A tryptophan on a strand, with a tyrosine beside it and a loop phenylalanine close by, is the most distinctive residue of this site on gamma-glutamylcyclotransferase from Osteoglossocephalai. The site also takes in several other loops and a hydrophobic N-terminal helix.

The target sequence: MSYLTYTILLALFHQQIASKAVPATAENNGTSVSNSSVSDYFMYFAYGSNLLKERLQLKNPSAAFVTTGSLKDHVIQFGYWKKEFNNTNSWHGGVATIEESKGDVVWGVVWKMDKDNLISLDKWEGVGIGFYSPLDVTINTDEGEVLCRTYQMNNFTVHQTSPPYKQVVCLGAKQNGLPLDYIKKLEAVETNGYSGPSILDDITALKPADKGKSL

The starting design, a 93-residue minibinder with four helices: SDVIEILYNMNNEDFEKVLKELIEIIEKYIDEKSKNGELSEEDLRRAEDMLSKIESMLSIFQSNQEENKGKELTEEESKEIKKHALVPLIDPT

Co-folded model of the target and the binder:
């Protein structure tokens, strides 16, 4: 086994263990955490598979629901990073992004995230290789405007989503009580009919008692 | 999380070699631990999902190399081939 293979294997093993909800404060090094910020948190606006708490918890167990909200003059779309990448992702179909579209609105969830998770969330979204780009957006909520980090796909090309991806998005929308008209819009999205294995199976296996009934 | 960047920064020879070795190691791990009853159902599913992702990455990479057989690629073009192969590890929003 090459040194490079051993290094990758250890990183994959750590990633798998970390997905089992390791407490962030318990694993802090012996150096005190910086307290220089008035906020140890940031706000994250999710509009895709991370609408579902069980999905977000796989990599971000400390994420806390704050509220629902809307992003004005944007539309949710489904597709790929590039045309040539169709059906290569773990969802087997187009995945969510947002695009500017006057008069349209994207609904989603505002999550409170530990600032220590910022780098991890960016890596999850493939920022380092240019899959998604982070951006700051103003989200309208019942308690006013909230500045949130969100993500937009680079070089987006429209493609049909898959049944499992649509199911997770719709489950998350229902779980968090997004507007009924918006949920109906999501449910009306046509899919490519993929029927094989997907990440949805992993979500189901981890929390079968809570997944479909915690809405 | 560092896995994507480590793999991305390998040359293409090392990238393919590492993926092939990972597949072999993970297959052996699953087989041995499964026979001994040492894997929970959850851990088995996670290991099989990881194996499936790495197999997809290798397949995508080899297909792209075949399409470019006999061409001299720039450094950027070689990195684009690896970017495409890394998509199974990206967990979209």

All structures and binding outcomes here are inferred by computation, and none has been measured.

## Mutant 1: position 84

H84Q is predicted to be beneficial. The starting design has no reliable placement on the target, whereas this mutant docks, with the new glutamine in helix 4 lying against target W81. A flexible amide may fit against the indole more easily than a histidine ring does. This becomes the best design so far.

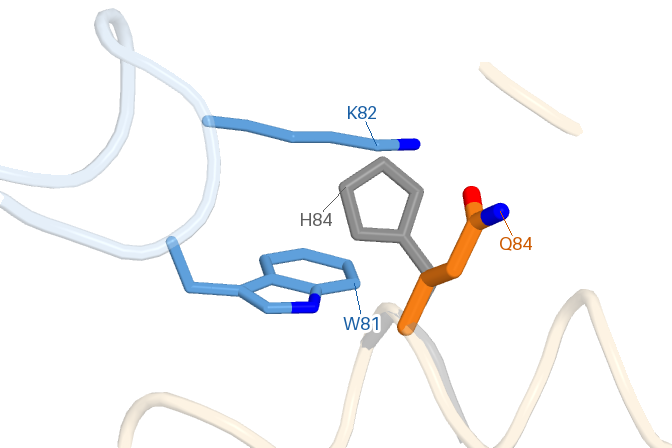
H84Q near target W81 and K82, with the old binder laid onto the new pose, the old side chain gray, the new one orange and target residues blue. Throughout, dashed lines are the polar contacts of just the one model drawn; the text counts only contacts that most of the models share.

## Mutant 2: positions 18, 53 and 84

V18T/K53Y/Q84M comes out behind in the prediction and is dropped. In the best design so far, binder V18 rests on target L4, binder K53 hydrogen-bonds to target S90, and binder Q84 meets target W81. The mutant cannot be placed with confidence, and any of the replacements could be responsible.

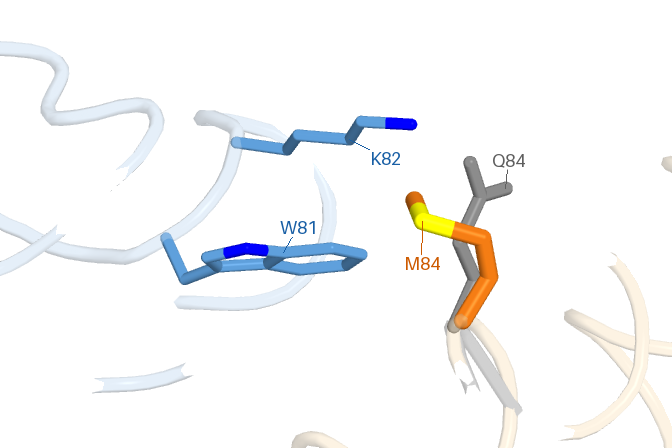
Q84M beside target W81 and K82, with the mutant laid onto the earlier design's pose.

## Mutant 3: positions 42, 60 and 92

E42D/I60L/P92E is less likely to bind, by the model, and has no well-defined pose. Binder E42 normally pairs with target K20, and binder I60 touches target F85. The most drastic change is at binder P92, which nestles among target N89, W91, V95 and F131 while its backbone hydrogen-bonds to R55 and W91. A carboxylate plausibly suits that partly aromatic pocket poorly, though it is not tested alone.

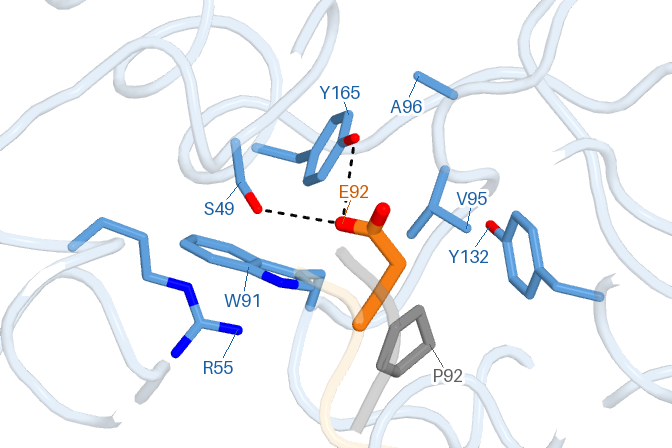
P92E among target R55, W91, V95 and Y132.

## Mutant 4: positions 3, 50, 88 and 92

V3F/M50L/P88S/P92T is computed to be unfavorable. Binder V3 and M50 both lean on target L12 beforehand, while binder P88 has no lasting partner. With the docking now uncertain, crowding at the target's N-terminal helix and added flexibility from losing the prolines are both possible causes.

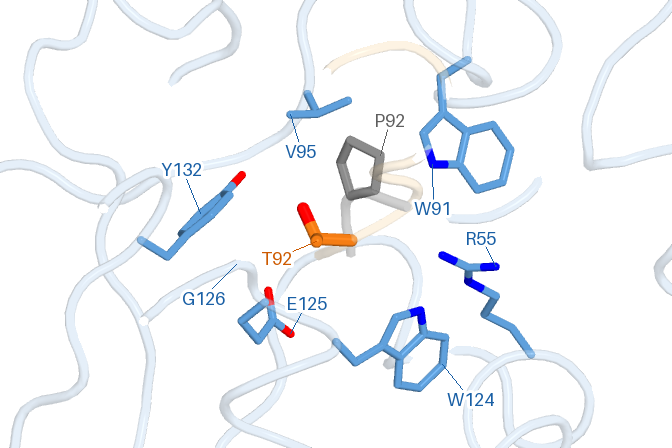
P92T with target R55, W91, V95 and W124.

## Mutant 5: positions 2, 14, 54 and 90

The prediction also puts D2Y/D14M/I54M/I90M behind, with no convincing complex. Of the original residues, only binder I90 is well engaged, against target G126, I129 and F131. That makes it a natural suspect, but removing the aspartates also alters the binder's surface charge.

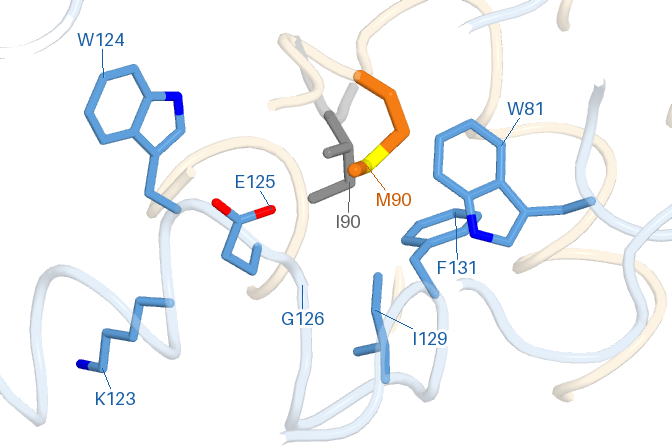
I90M near target G126, I129 and F131.

## Mutant 6: position 87

On its own, V87W is predicted to be deleterious. The valine in binder helix 4 sits against target W81 and F131, and with tryptophan there the binder no longer settles on the target. The space between those rings is probably too small for an indole.

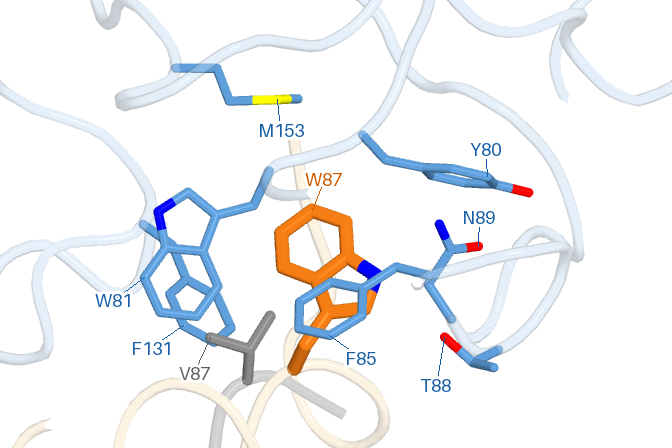
V87W among target Y80, W81, F85 and F131.

## Mutant 7: position 22

L22I makes the design less likely to bind, by the model. The leucine in binder helix 2 lies across target T5, I8 and L9, while its isomer gives no dependable pose. Since size and hydrophobicity hardly change, shape is the likely issue: branching next to the backbone may disturb how the helices meet.

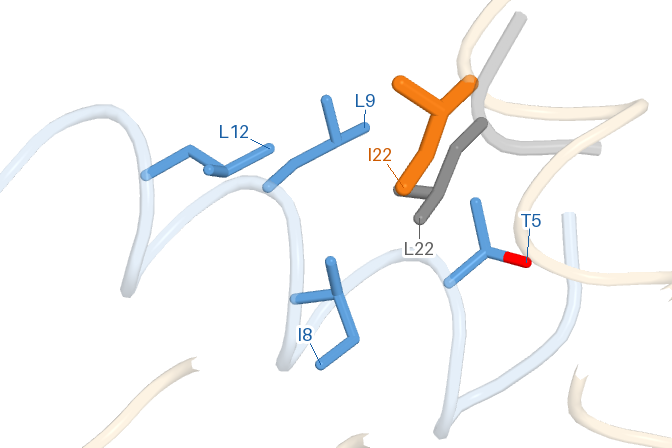
L22I facing target T5, I8, L9 and L12.

## Mutant 8: positions 1, 22 and 89

S1G/L22A/L89P comes out far behind in the prediction, without a trustworthy placement. Glycine removes the side chain that touches target K123, and alanine gives up most of the surface offered to target T5, I8 and L9. Binder L89 only grazes target L12, but proline could distort the end of helix 4. The best design so far still carries H84Q alone.

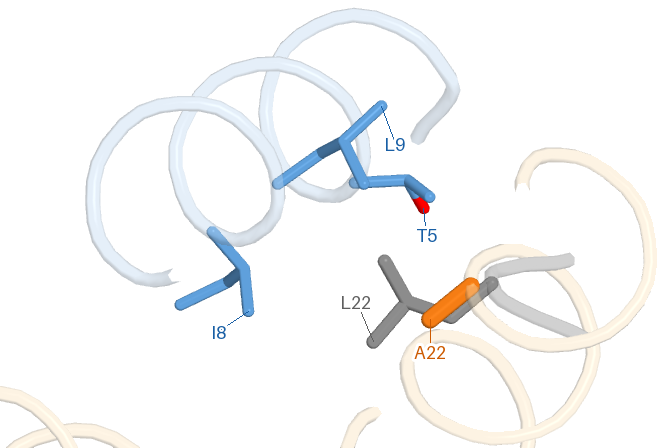
L22A near target T5, I8 and L9, with the mutant laid onto the earlier design's pose.

## Mutant 9: positions 45, 60 and 91

R45F/I60F/D91V is computed to be strongly favorable. Binder F60 reaches target W81 and E84 as well as F85, the isoleucine's only partner. Binder F45 stays on target P197 but forfeits the arginine's salt bridge to target D202. Binder V91 touches target S90 and I199, without the aspartate's hydrogen bonds to S90 and W124.

Elsewhere, binder Y8, M50 and S56 pick up target I129, F13 and F85, respectively, while binder I6 and M10 leave target I8. Joining the target's aromatic cluster through F60 is an attractive explanation, although no mutant isolates it. All three replacements are carried forward.

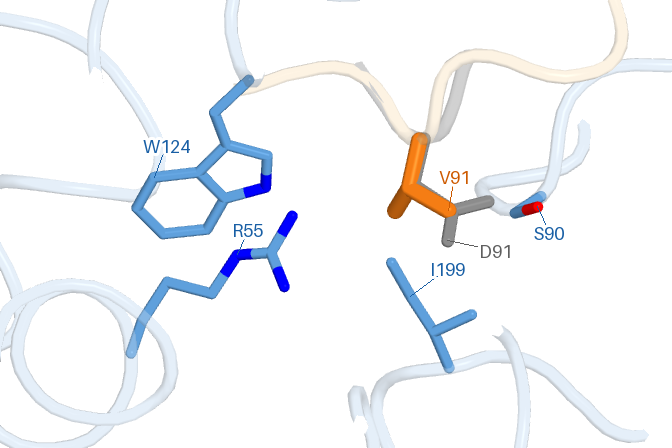
D91V with target R55, S90, W124 and I199.

## Mutant 10: positions 7, 24, 25 and 45

L7F/E24Q/I25M/F45L is predicted to be neutral and is not kept. Binder positions 7 and 45 retain their partners, target I8 and P197, and position 24 stays off the interface. Binder M25 adds target T5 and Y6 to the isoleucine's M1 and L9, but binder M50 loses target F13. Either these positions tolerate different hydrophobic shapes, or gains and losses cancel.

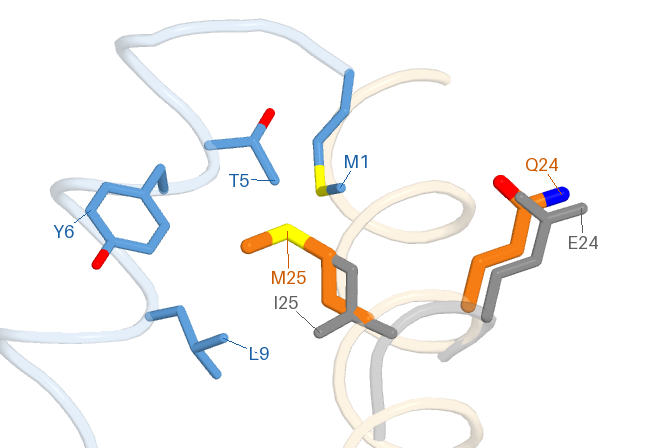
I25M and E24Q with target M1, T5, Y6 and L9.

## Mutant 11: positions 42, 50 and 84

With E42W/M50Q/Q84V, the design falls behind in the prediction. Binder W42 trades a salt bridge with target K20 for contact with P197 and D201. Binder Q50 meets target Q16 in place of L12 and F13, and binder V84 meets target K82 in place of W81, which binder F60 also loses. New polar contacts, including binder R46 to target D202, apparently fail to repay the lost hydrophobic packing.

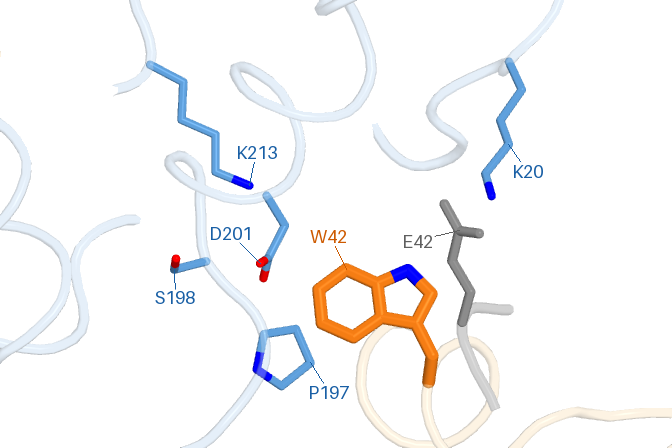
E42W near target K20, P197 and D201.

## Mutant 12: positions 8, 21 and 87

Y8A/E21Q/V87A is much less likely to bind, by the model. Binder Q21 preserves the glutamate's contacts, including its hydrogen bond to target T5, so suspicion falls on the alanines. Binder A8 no longer reaches target I129, and binder A87 loses target Y80 and F131. Binder F60 and Q84 also come away from target W81, suggesting a looser fit across the aromatic cluster.

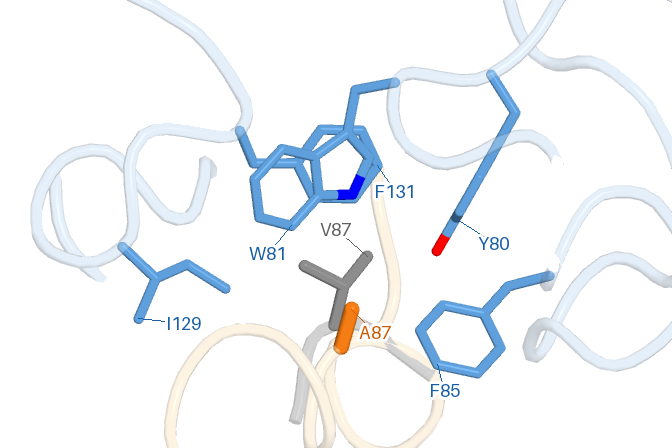
V87A among target Y80, W81, F85 and F131.

## Mutant 13: position 41

E41R comes out level in the prediction and is not adopted. Neither side chain at this position in binder helix 3 holds a contact with the target, which is consistent with the charge reversal mattering little.

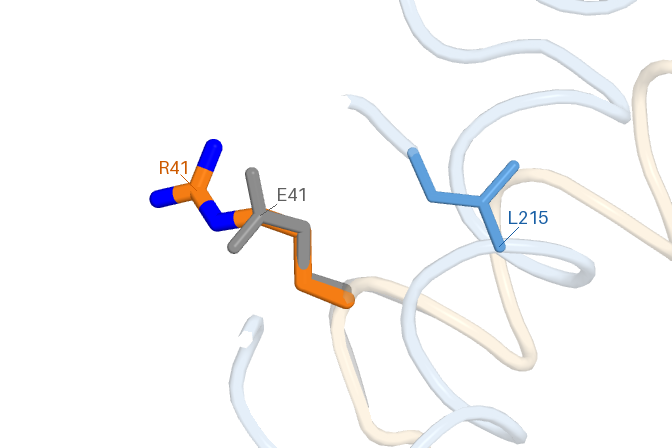
E41R shown with target L215.

## Mutant 14: positions 60, 84 and 87

F60Y/Q84F/V87W is predicted to be severely deleterious, and no clear binding mode remains. Each original residue touches target W81, and each replacement is larger. Overcrowding is the likely reading, especially as V87W was already unfavorable by itself in an earlier background.

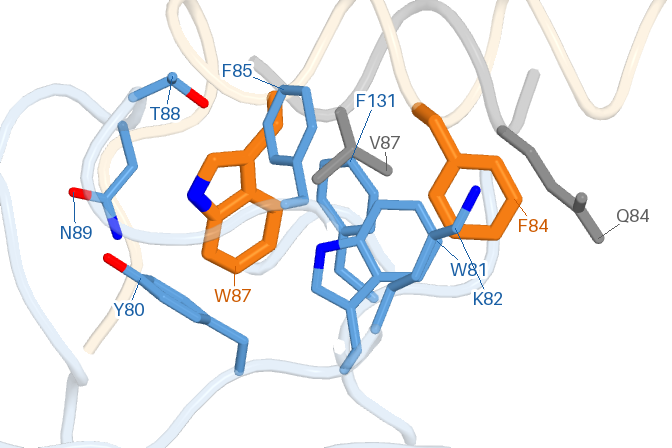
V87W and Q84F near target Y80, W81, F85 and F131.

## Mutant 15: position 41 again

E41M is computed to be unfavorable. The methionine, like the glutamate, has no stable target partner, so direct contacts do not explain the result. The effect may be indirect: binder E42 now lies near the like charge of target D202, and binder V87 loses target F85.

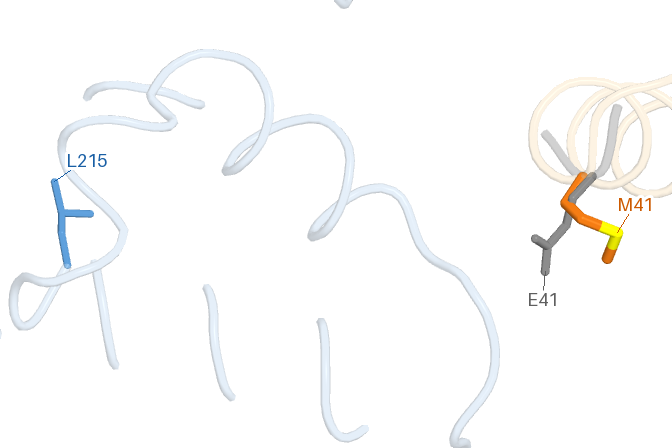
E41M shown with target L215.

## Mutant 16: positions 22, 47 and 91

L22M/A47H/V91D comes out ahead in the prediction and becomes the best design so far. Binder M22 keeps the leucine's hold on target T5, I8 and L9, and likewise has no branch next to the backbone. Binder H47 reaches target F13, which alanine did not. The restored binder D91 exchanges the valine's packing for a salt bridge to target R55 and a backbone hydrogen bond to W124, hinting that valine was not essential to mutant 9's gain. These additions appear to outweigh binder F60 slipping off target W81.

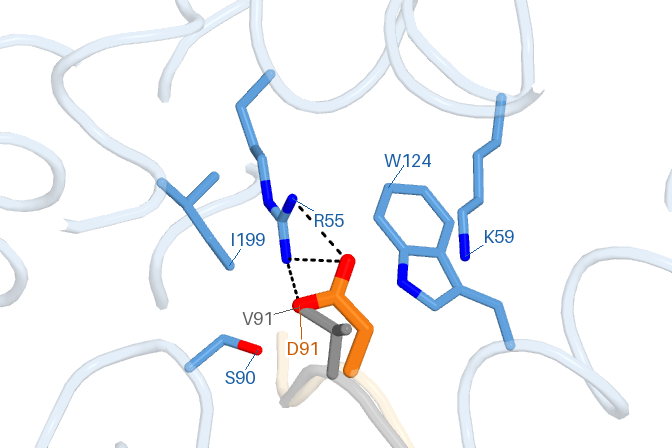
V91D with target R55, S90, W124 and I199.

## Mutant 17: positions 3, 49, 87 and 93

V3P/D49E/V87I/T93Q is more likely to bind, by the model, and is kept. Where binder D49 only brushed the target, the longer E49 hydrogen-bonds to target S90 and H92. Binder I87 exchanges target Y80 for I129 while keeping W81, F85 and F131. Binder P3 covers target A11, L12 and Q15, where valine met I8 and L12.

At the C-terminus, binder Q93 gives up the threonine's hydrogen bonds to target S49 and E125, but bonds to target Y44 and lies against Y47 and Y132. Binder F60 regains target W81, while binder D91 loses its salt bridge. Longer reach at positions 49 and 93 may help, but the credit cannot be divided.

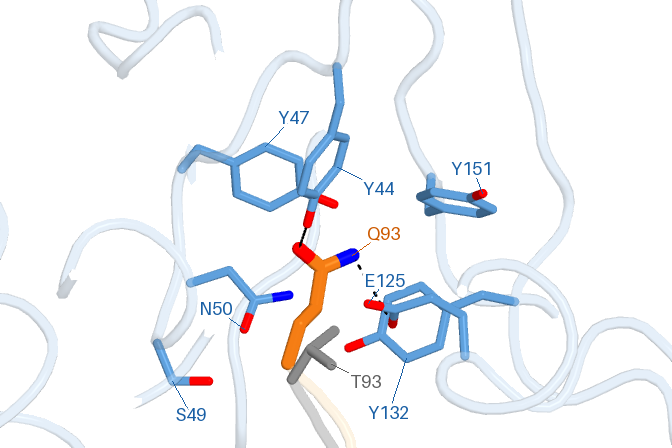
T93Q among target Y44, Y47, N50, E125 and Y132.

## The final design

Mutant 17 is the best overall and comes out far ahead of the start in the prediction, with a confidently modelled interface. It carries V3P/L22M/R45F/A47H/D49E/I60F/H84Q/V87I/T93Q.

Its sequence: SDPIEILYNMNNEDFEKVLKEMIEIIEKYIDEKSKNGELSEEDLFRHEEMLSKIESMLSFFQSNQEENKGKELTEEESKEIKKQALIPLIDPQ

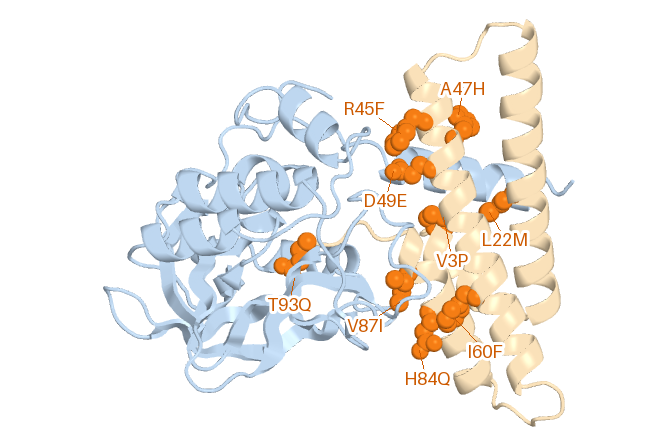
The final complex, with the target pale blue, the binder pale orange and side chains that differ from the start as orange spheres.

## What this target wants

The predictions favor a close but uncrowded fit around target W81, F85, I129 and F131. The binder supplies it with glutamine at 84, valine or isoleucine at 87 and phenylalanine at 60, supported by Y8 and I90. Along the target's N-terminal helix, they favor mostly hydrophobic side chains, notably leucine or methionine at binder position 22 and methionine at 50.

The target's more polar surfaces are best matched in the models by binder E49 and K53, both hydrogen-bonding to target S90, and by a binder tail of D91, P92 and Q93, whose backbone also makes hydrogen bonds. Most of these preferences rest on combined replacements, with Q84 the only gain shown alone.

Single replacements argue against tryptophan at binder position 87, isoleucine at 22 and, for unclear reasons, methionine at 41. With less certainty, the predictions also disfavor replacing binder P92, putting a hydrophobic residue at 84, or trimming positions 8, 22 and 87 to alanine.